Biochemist: The target is the B12-binding domain of the uncharacterized 20.5 kDa protein in the bchF-crtJ intergenic region of Rhodobacter capsulatus.

Target sequence: GATVLLIVPPGEQHTLGALIVAMELRRRGVSVRIVFAPGLSDLSRLMATTRFDAALITVGSMDRVEICAKLVKTLSSLTKGRMRVAIGGAIVSQRAEALARTGADLVTNDLSLVISEFSLV

Starting antibody Fv, numbered sequentially along each chain: VH: QVQLVQSGAEVKKPGSSVKVSCKASGYLFSDSIFSWVRQAPGQGLEYLGEVAVLEGTTNYNKKFKGRVTITADKSTSTAYMELSSLRSEDTAVYYCARGLYGGGPGRSQMSYWGQGTMVTVSS VL: DVVMTQSPLSLPVTLGQPASISCRSSQSLVNSGGITLLNWFQQRPGQSPRRLIYKVSRRSSGVPDRFSGSGSGTDFTLKISRVEAEDVGVYYCMQLSHLPPTFGQGTKLEIK

The predicted pose of the binder on its target:
Amino acid sequence: GATVLLIVPPGEQHTLGALIVAMELRRRGVSVRIVFAPGLSDLSRLMATTRFDAALITVGSMDRVEICAKLVKTLSSLTKGRMRVAIGGAIVSQRAEALARTGADLVTNDLSLVISEFSLV
Amino acid sequence: QVQLVQSGAEVKKPGSSVKVSCKASGYLFSDSIFSWVRQAPGQGLEYLGEVAVLEGTTNYNKKFKGRVTITADKSTSTAYMELSSLRSEDTAVYYCARGLYGGGPGRSQMSYWGQGTMVTVSS
Amino acid sequence: DVVMTQSPLSLPVTLGQPASISCRSSQSLVNSGGITLLNWFQQRPGQSPRRLIYKVSRRSSGVPDRFSGSGSGTDFTLKISRVEAEDVGVYYCMQLSHLPPTFGQGTKLEIK
């Protein structure tokens, strides 16, 4: 099955929500690696040691659009644009267009949609 | 599976209006951006406008100078495009296309397309 | 509006041979965030368009790997490594880096 990097950005406090997302992905046959508050060196090491099929950034706070943009750009640079990136979390309901401008491939809270659009199972 | 089913062909007189419907199934209507694109006989594709259902925002091609109105009805999972003050050059197949948020600056990536609706404007 | 120019406009190809379609934009398609928004669509005879490629090089779900997209800035290419009979149709590029989204004039691919 596919392997997904689940990213909780710096400053986010919703670890239970991230664990629930990971559990649901794993239940559906997706391998998941969770990373909390990763820096550039953390992401670089992860990309060098594991081949991820996709990344999912989970965000609760409405003021994290710029952080998401930086993460999307970093992931694109490290993978030469090969990695598909989704953004989810409470931020989506009010900031979907701003999140789409980050270059993320998908902005949604529907995990079934992430799975189908990224062909993860 | 995602399906977009459009309303049937229409024949209209110049100066009238047409409203084409686009019924979406396969869930996620609110997470959708619906775009409308037309194709005159033997011609290429032309963007009319879009509605982003979740935020309720619209964008229109200024070429049509306010003749296009695009709406979405969440209760029926149906998007609509109305073109007013019809002219003979508006004769075309009108397509709805469904996009998801993402893939770039927030506009429809036109991932899935309806079957098209032929609109004929004749005197 | 950004003008999208495709070449060739007509592309007869022998079955099993490669095909290449060029798309040039009148402005850079790299947005302020460094992202390039260029899509390719296929319209088979009598059918609705189907998205093949988005973000220059990403294949849509269900699109065979014989289709590939490349390019940057103002110059973009769609390649079909080995043309099959089902590939007959008209191919369009579309930019959505600038409003309104605009399409190329189309390239008709035929089997000769």
């Amino acid at each position: 099955g596919a392997t997904v990097l689940l990213i909780v950005p710096p400053g986010e406090q919703h670890t239970l929500g991230a664990l629930i997302v990971a559990m649901e992905l794993r239940r559906r046959g997706v391998s998941v690696r969770i990373v909390f508050a990763p820096g550039l060196s953390d992401l670089s090491r992860l990309m060098a040691t594991t081949r991820f099929d996709a990344a999912l950034i989970t965000v609760g706070s409405m003021d994290r659009v710029e952080i998401c943009a930086k993460l999307v750009k970093t992931l694109s640079s490290l993978t030469k644009g090969r990695m598909r990136v989704a953004i989810g979390g409470a931020i989506v309901s009010q900031r979907a267009e701003a999140l789409a401008r980050t270059g993320a491939d998908l902005v949604t809270n529907d995990l079934s949609l992430v799975i189908s659009e990224f062909s993860l199972v | 599976q995602v399906q977009l089913v459009q309303s049937g062909a229409e024949v209209k007189k110049p100066g009238s209006s047409v409203k084409v419907s686009c019924k979406a199934s396969g869930y996620l209507f609110s997470d959708s951006i619906f775009s409308w694109v037309r194709q005159a006989p033997g011609q290429g594709l032309e963007y009319l406008g879009e509605v982003a259902v979740l935020e309720g925002t619209t964008n229109y091609n200024k070429k049509f100078k306010g003749r296009v109105t695009i709406t979405a009805d969440k209760s029926t999972s149906t998007a609509y495009m109305e073109l007013s003050s019809l002219r003979s050059e508006d004769t075309a197949v009108y397509y709805c296309a469904r996009g998801l948020y993402g893939g770039g600056p927030g506009r429809s990536q036109m991932s899935y397309w309806g079957q098209g609706t032929m609109v004929t404007v004749s005197s | 509006d950004v003008v999208m120019t495709q070449s060739p406009l007509s592309l007869p190809v022998t079955l099993g041979q490669p095909a290449s379609i060029s798309c040039r934009s009148s402005q850079s398609l790299v947005n302020s965030g460094g992202i390039t928004l260029l899509n390719w669509f296929q319209q088979r005879p009598g059918q609705s368009p189907r998205r093949l490629i988005y973000k220059v090089s990403r294949r849509s779900s269900g699109v065979p790997d014989r289709f590939s997209g490349s390019g940057s800035g103002t110059d973009f290419t769609l390649k079909i490594s080995r043309v099959e009979a089902e590939d007959v149709g008209v191919y369009y590029c579309m930019q959505l880096s600038h409003l309104p989204p605009t399409f190329g004039q189309g390239t008709k691919l035929e089997i000769k």

Structural biologist: Every structure and binding effect we discuss is computed, not measured.

Biochemist: What does heavy-chain p.Gly102Ser do in CDR-H3?

Structural biologist: It leaves predicted binding about level, so the start remains the running best. Glycine only grazes the target, whereas serine hydrogen-bonds to the backbone of target Asp105. Elsewhere, heavy-chain Asp31 comes near the like-charged target Asp110, which may offset that bond.

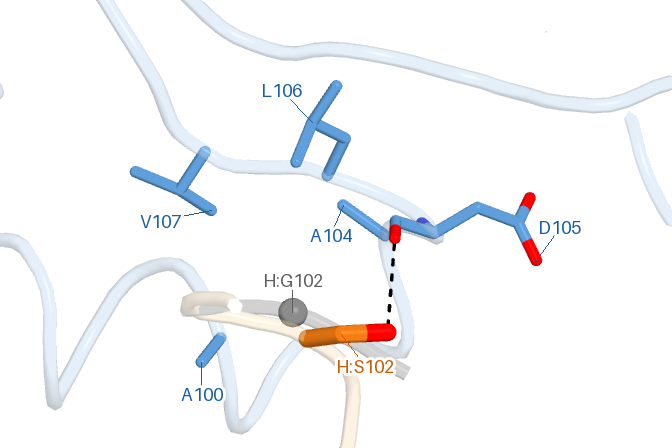
Heavy-chain p.Gly102Ser, with the old residue gray, the new one orange, and target Ala100 and Ala104 through Val107 blue. The close-ups each come from a single predicted structure, whose polar contacts are dashed; some don't hold up in repeat predictions, and the text doesn't count them.

Biochemist: And heavy-chain p.Glu55Tyr, in CDR-H2?

Structural biologist: This candidate is probably a poorer predicted binder and is set aside. Glutamate hydrogen-bonds to the backbone of target Ala96 and Glu97, despite the latter's negative charge. Tyrosine removes that repulsion and bonds to the backbone from target Gln94 to Ala96. However, heavy-chain Asp31 loses its bond to target Thr108, a possible cost.

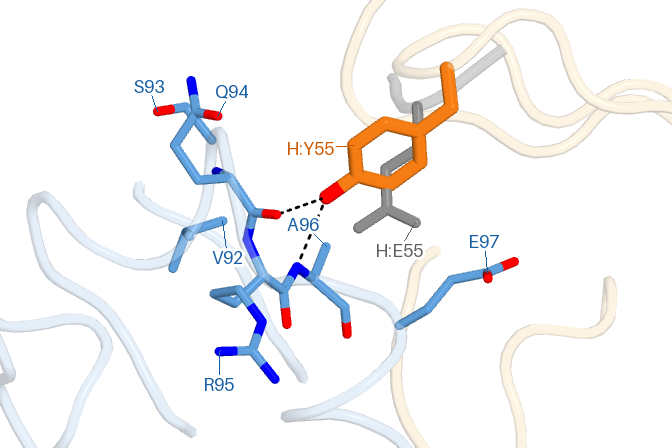
Heavy-chain p.Glu55Tyr beside target Val92 through Glu97.

Biochemist: Suppose heavy-chain p.Asp31Glu, p.Glu55Tyr and p.Gly102Ser come together?

Structural biologist: The combination outperforms the start in silico and becomes the running best. In CDR-H1, Glu31 keeps aspartate's hydrogen bond to target Thr108, packs against that residue and reaches the backbone of target Asn109. Heavy-chain Tyr55 bonds to the target backbone at Gln94 and Ala96, and heavy-chain Ser102 at Asp105. Neither of those two helps alone, which points toward Glu31, though this candidate cannot separate them.

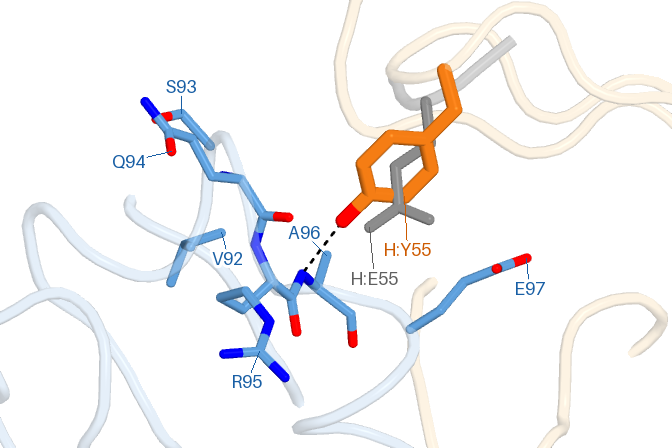
Heavy-chain p.Glu55Tyr within the combination, with target Val92 through Glu97.

Biochemist: What about light-chain p.Gly33Asp?

Structural biologist: It is expected to help slightly, and it is carried forward. This CDR-L1 glycine has no lasting contact with the target, while aspartate rests against target Arg101 and forms a salt bridge. Pairing those opposite charges plausibly supplies the small gain.

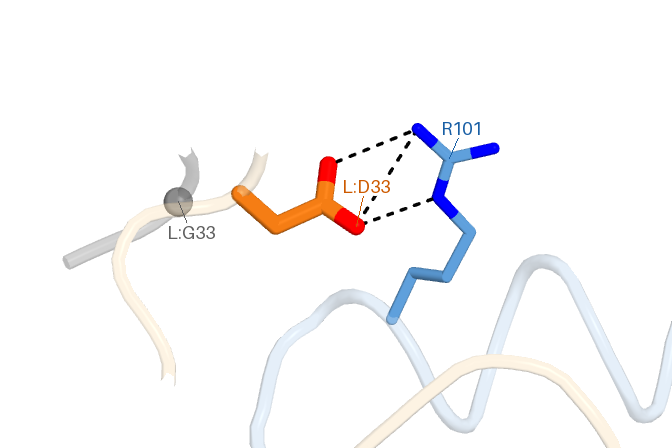
Light-chain p.Gly33Asp and target Arg101.

Biochemist: How do heavy-chain p.Leu54Glu and p.Ser102Ile fare alongside light-chain p.Arg58Lys?

Structural biologist: By the model, this candidate is far less likely to bind, and none of the three is kept. In the running best, heavy-chain Leu54 lies against target Ser93, heavy-chain Ser102 bonds to the backbone of target Asp105, and light-chain Arg58 pairs with that aspartate's charge. The mutated antibody cannot be placed reliably on the target, so its contacts are unknown and no single mutation can be blamed.

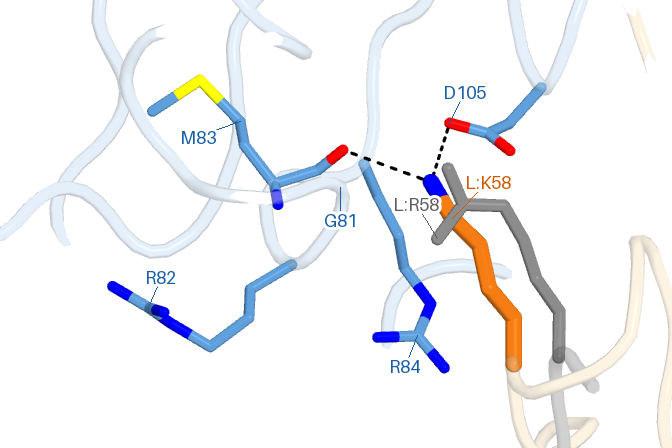
Light-chain p.Arg58Lys, one of the three mutations, with target Gly81 through Arg84 and Asp105.

Biochemist: What happens with heavy-chain p.Gly103Lys?

Structural biologist: It is a far poorer predicted binder and is dropped. This CDR-H3 glycine makes a backbone-to-backbone hydrogen bond with target Ala104. With lysine there is no trustworthy bound arrangement to inspect. A long, positively charged side chain may disturb that close approach, but this is conjecture.

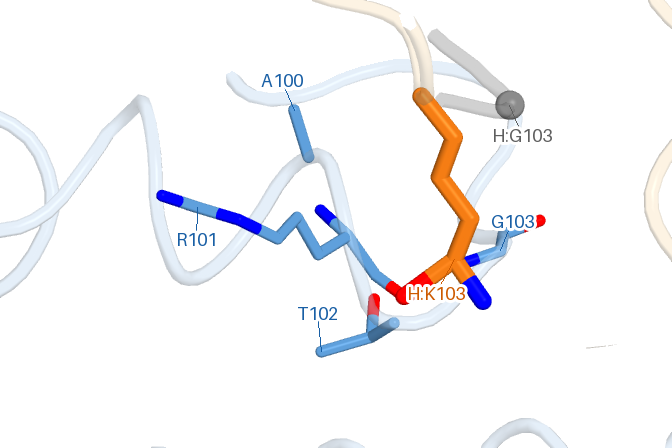
Heavy-chain p.Gly103Lys, with the earlier binder overlaid on the new pose, near target Ala100 through Gly103.

Biochemist: And light-chain p.Arg58Lys by itself?

Structural biologist: It performs about the same in silico, so arginine stays. At this CDR-L2 position, lysine preserves the salt bridge to target Asp105 and remains near the positive target Arg84, but gives up a hydrogen bond to the backbone of target Gly81. That bond seems dispensable, and this mutation alone does not account for the earlier triple's large loss.

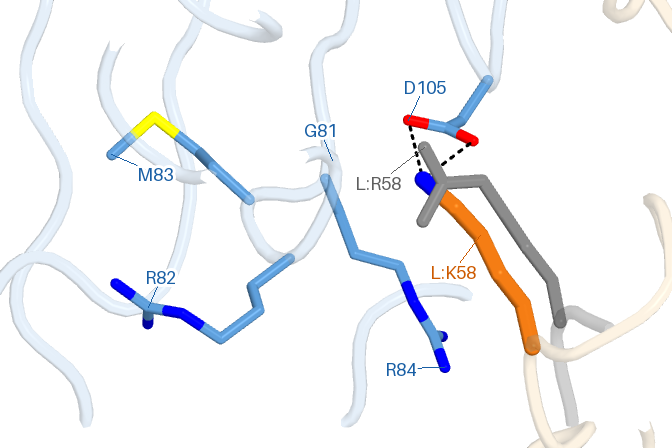
Light-chain p.Arg58Lys alone, with target Gly81 through Arg84 and Asp105.

Biochemist: What does heavy-chain p.Tyr55Ser give?

Structural biologist: A better predicted binder, which becomes the running best. Tyrosine bonds to the backbone of target Ala96 and leans on target Glu97, whereas serine makes no persistent contact. Lost contacts do not explain an improvement. Perhaps a small, neutral residue is simply easier to accommodate beside this helix.

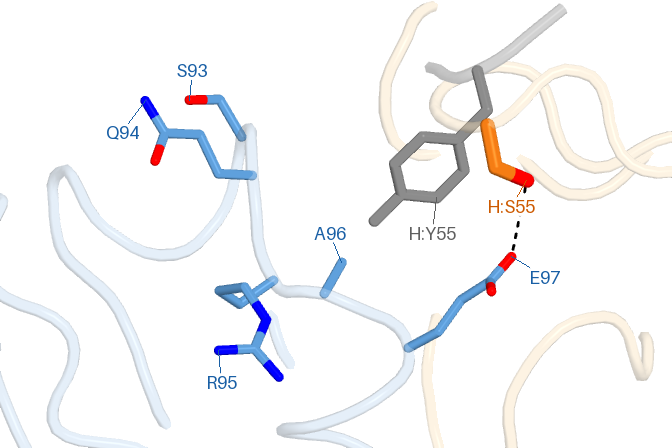
Heavy-chain p.Tyr55Ser next to target Ser93 through Glu97.

Biochemist: How about light-chain p.Ser61Tyr, in CDR-L2?

Structural biologist: That is expected to hurt, so serine is retained. Tyrosine trades a hydrogen bond to the backbone of target Ser116 for packing against target Ser116 and Glu117. Salt bridges also disappear, from light-chain Arg51 to target Glu117 and from light-chain Lys55 to target Asp105. Fitting the ring may shift the light chain enough to break them.

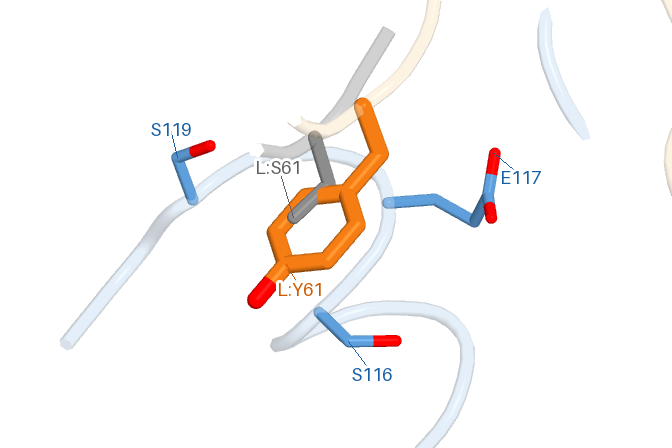
Light-chain p.Ser61Tyr with target Ser116, Glu117 and Ser119.

Biochemist: What if heavy-chain p.Gly103Tyr joins light-chain p.Arg58Tyr and p.Arg59Trp?

Structural biologist: The candidate is about as likely to bind, by the model, and the running best stands. Heavy-chain Gly103 only brushes the target in the running best, while tyrosine makes backbone bonds with target Ala100 and Ala104 and a hydrogen bond to target Asp105. Light-chain Tyr58 sheds arginine's repulsion with target Arg84 but also its salt bridge. Light-chain Trp59 loses a backbone bond to target Arg84 and scarcely reaches target Ser119. Gains and losses may cancel, and bulk at heavy-chain position 103 appears tolerable in this company.

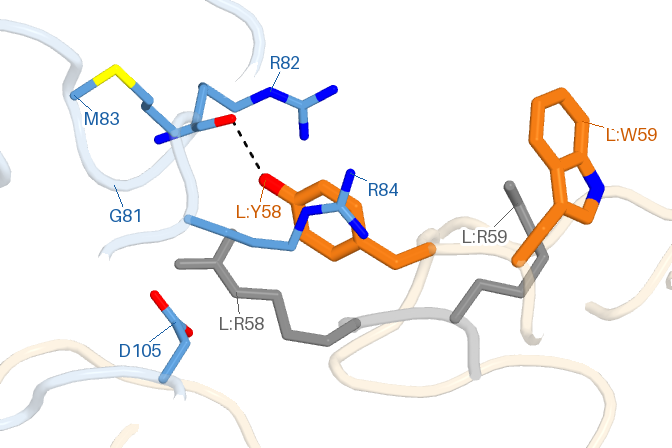
Light-chain p.Arg58Tyr and p.Arg59Trp with target Gly81 through Arg84 and Asp105.

Biochemist: What is the effect of light-chain p.Ile35His?

Structural biologist: It is expected neither to help nor to hurt, and is not adopted. Both residues sit against target Gly103 from CDR-L1, and histidine adds hydrogen bonds to the backbone of target Arg101 and Thr102. Such bonds may merely replace those the polar groups would make with water.

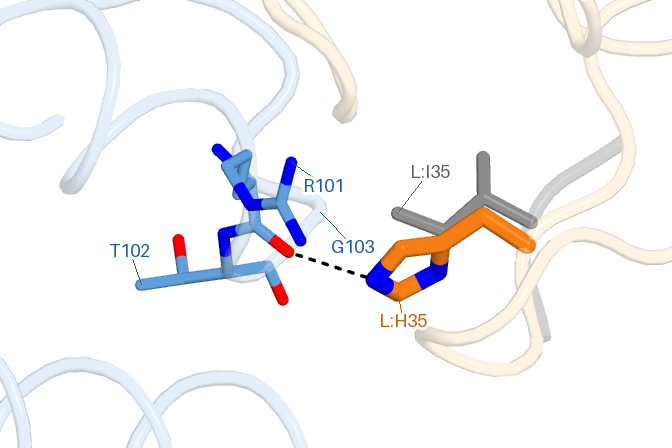
Light-chain p.Ile35His beside target Arg101, Thr102 and Gly103.

Biochemist: And light-chain p.Ser61His?

Structural biologist: Predicted binding hardly moves, so serine stays. Histidine keeps the bond to the backbone of target Ser116 and adds packing and a hydrogen bond with target Ser119. Unlike tyrosine, it also spares the light-chain salt bridges, which may be why this ring is tolerated.

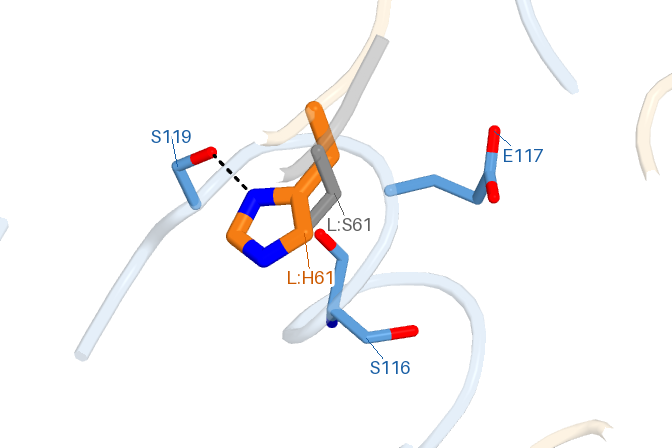
Light-chain p.Ser61His with target Ser116, Glu117 and Ser119.

Biochemist: What comes of heavy-chain p.Glu31Asp?

Structural biologist: It underperforms in silico, and glutamate is kept. Aspartate still touches and hydrogen-bonds to target Thr108 but loses the bond to the backbone of target Asn109. With the charge unchanged, this single mutation suggests that glutamate's extra methylene provides useful reach.

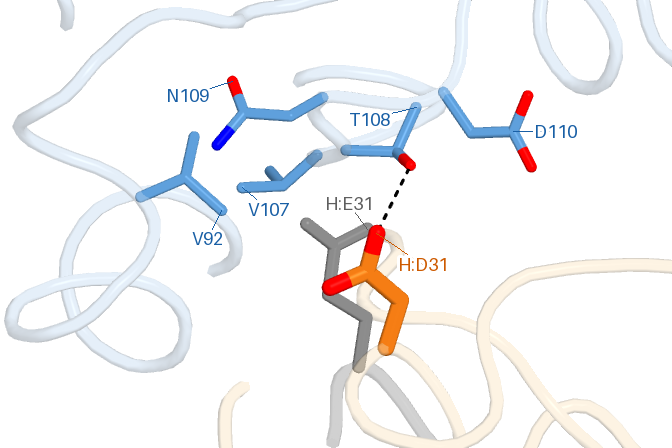
Heavy-chain p.Glu31Asp with target Val92 and Val107 through Asp110.

Biochemist: How does heavy-chain p.Leu100Phe fare?

Structural biologist: This candidate is more likely to bind, by the model, and becomes the running best. Leucine in CDR-H3 contacts target Leu106, Leu113 and Glu117, whereas phenylalanine settles on Leu113 alone. Meanwhile heavy-chain Tyr27 gains packing with target Ser112 and a hydrogen bond to target Ser116. The ring may suit the hydrophobic leucine and seat CDR-H1 better along the same helix.

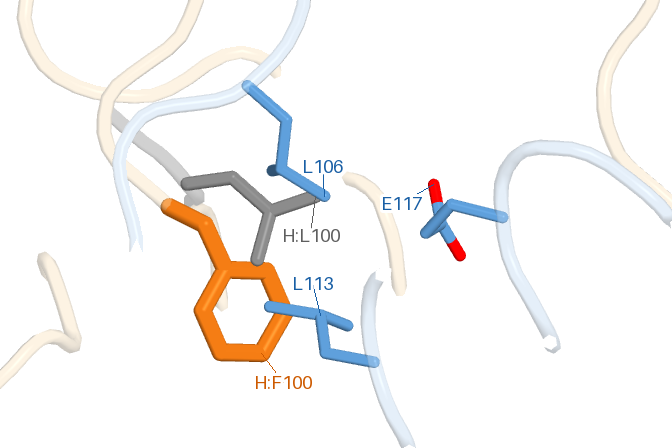
Heavy-chain p.Leu100Phe with target Leu106, Leu113 and Glu117.

Biochemist: Which candidate is best overall?

Structural biologist: That one, a far better predicted binder than the start. It carries heavy-chain p.Asp31Glu, p.Glu55Ser, p.Leu100Phe and p.Gly102Ser, plus light-chain p.Gly33Asp.

Its sequence: VH: QVQLVQSGAEVKKPGSSVKVSCKASGYLFSESIFSWVRQAPGQGLEYLGEVAVLSGTTNYNKKFKGRVTITADKSTSTAYMELSSLRSEDTAVYYCARGFYSGGPGRSQMSYWGQGTMVTVSS VL: DVVMTQSPLSLPVTLGQPASISCRSSQSLVNSDGITLLNWFQQRPGQSPRRLIYKVSRRSSGVPDRFSGSGSGTDFTLKISRVEAEDVGVYYCMQLSHLPPTFGQGTKLEIK

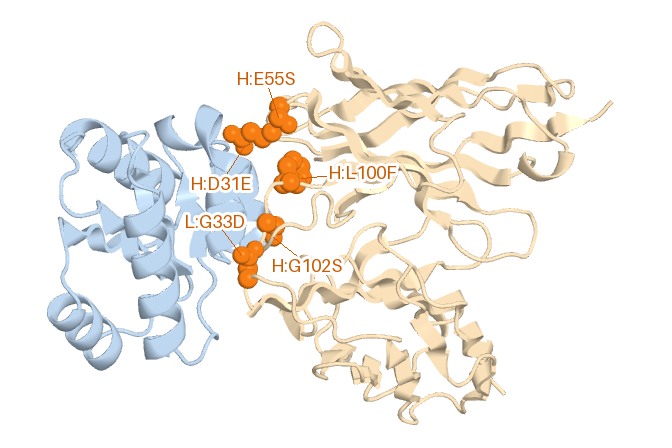
The whole final complex, with the target pale blue, the binder pale orange and side chains that differ from the start as orange spheres.

Biochemist: So what does this target want from a binder?

Structural biologist: The predictions favor a CDR-H3 that pairs backbone to backbone with target Ala100, Ala104 and Val107. On the heavy chain, they prefer phenylalanine at 100 against target Leu113, glutamate at 31 reaching target Thr108 and Asn109, and a small serine over tyrosine at 55.

On the light chain, they favor complementary charges: Asp33 gives a slight benefit at target Arg101, Arg51 meets target Glu117, and Lys55 meets target Asp105, as does either arginine or lysine at 58. Light-chain position 61 suits a side chain that bonds to the backbone of target Ser116.

They argue against lysine at heavy-chain 103, tyrosine at light-chain 61, and the combination of heavy-chain Glu54 and Ile102 with light-chain Lys58. Extra contacts alone do not reliably improve predicted binding, so weigh each against those it displaces.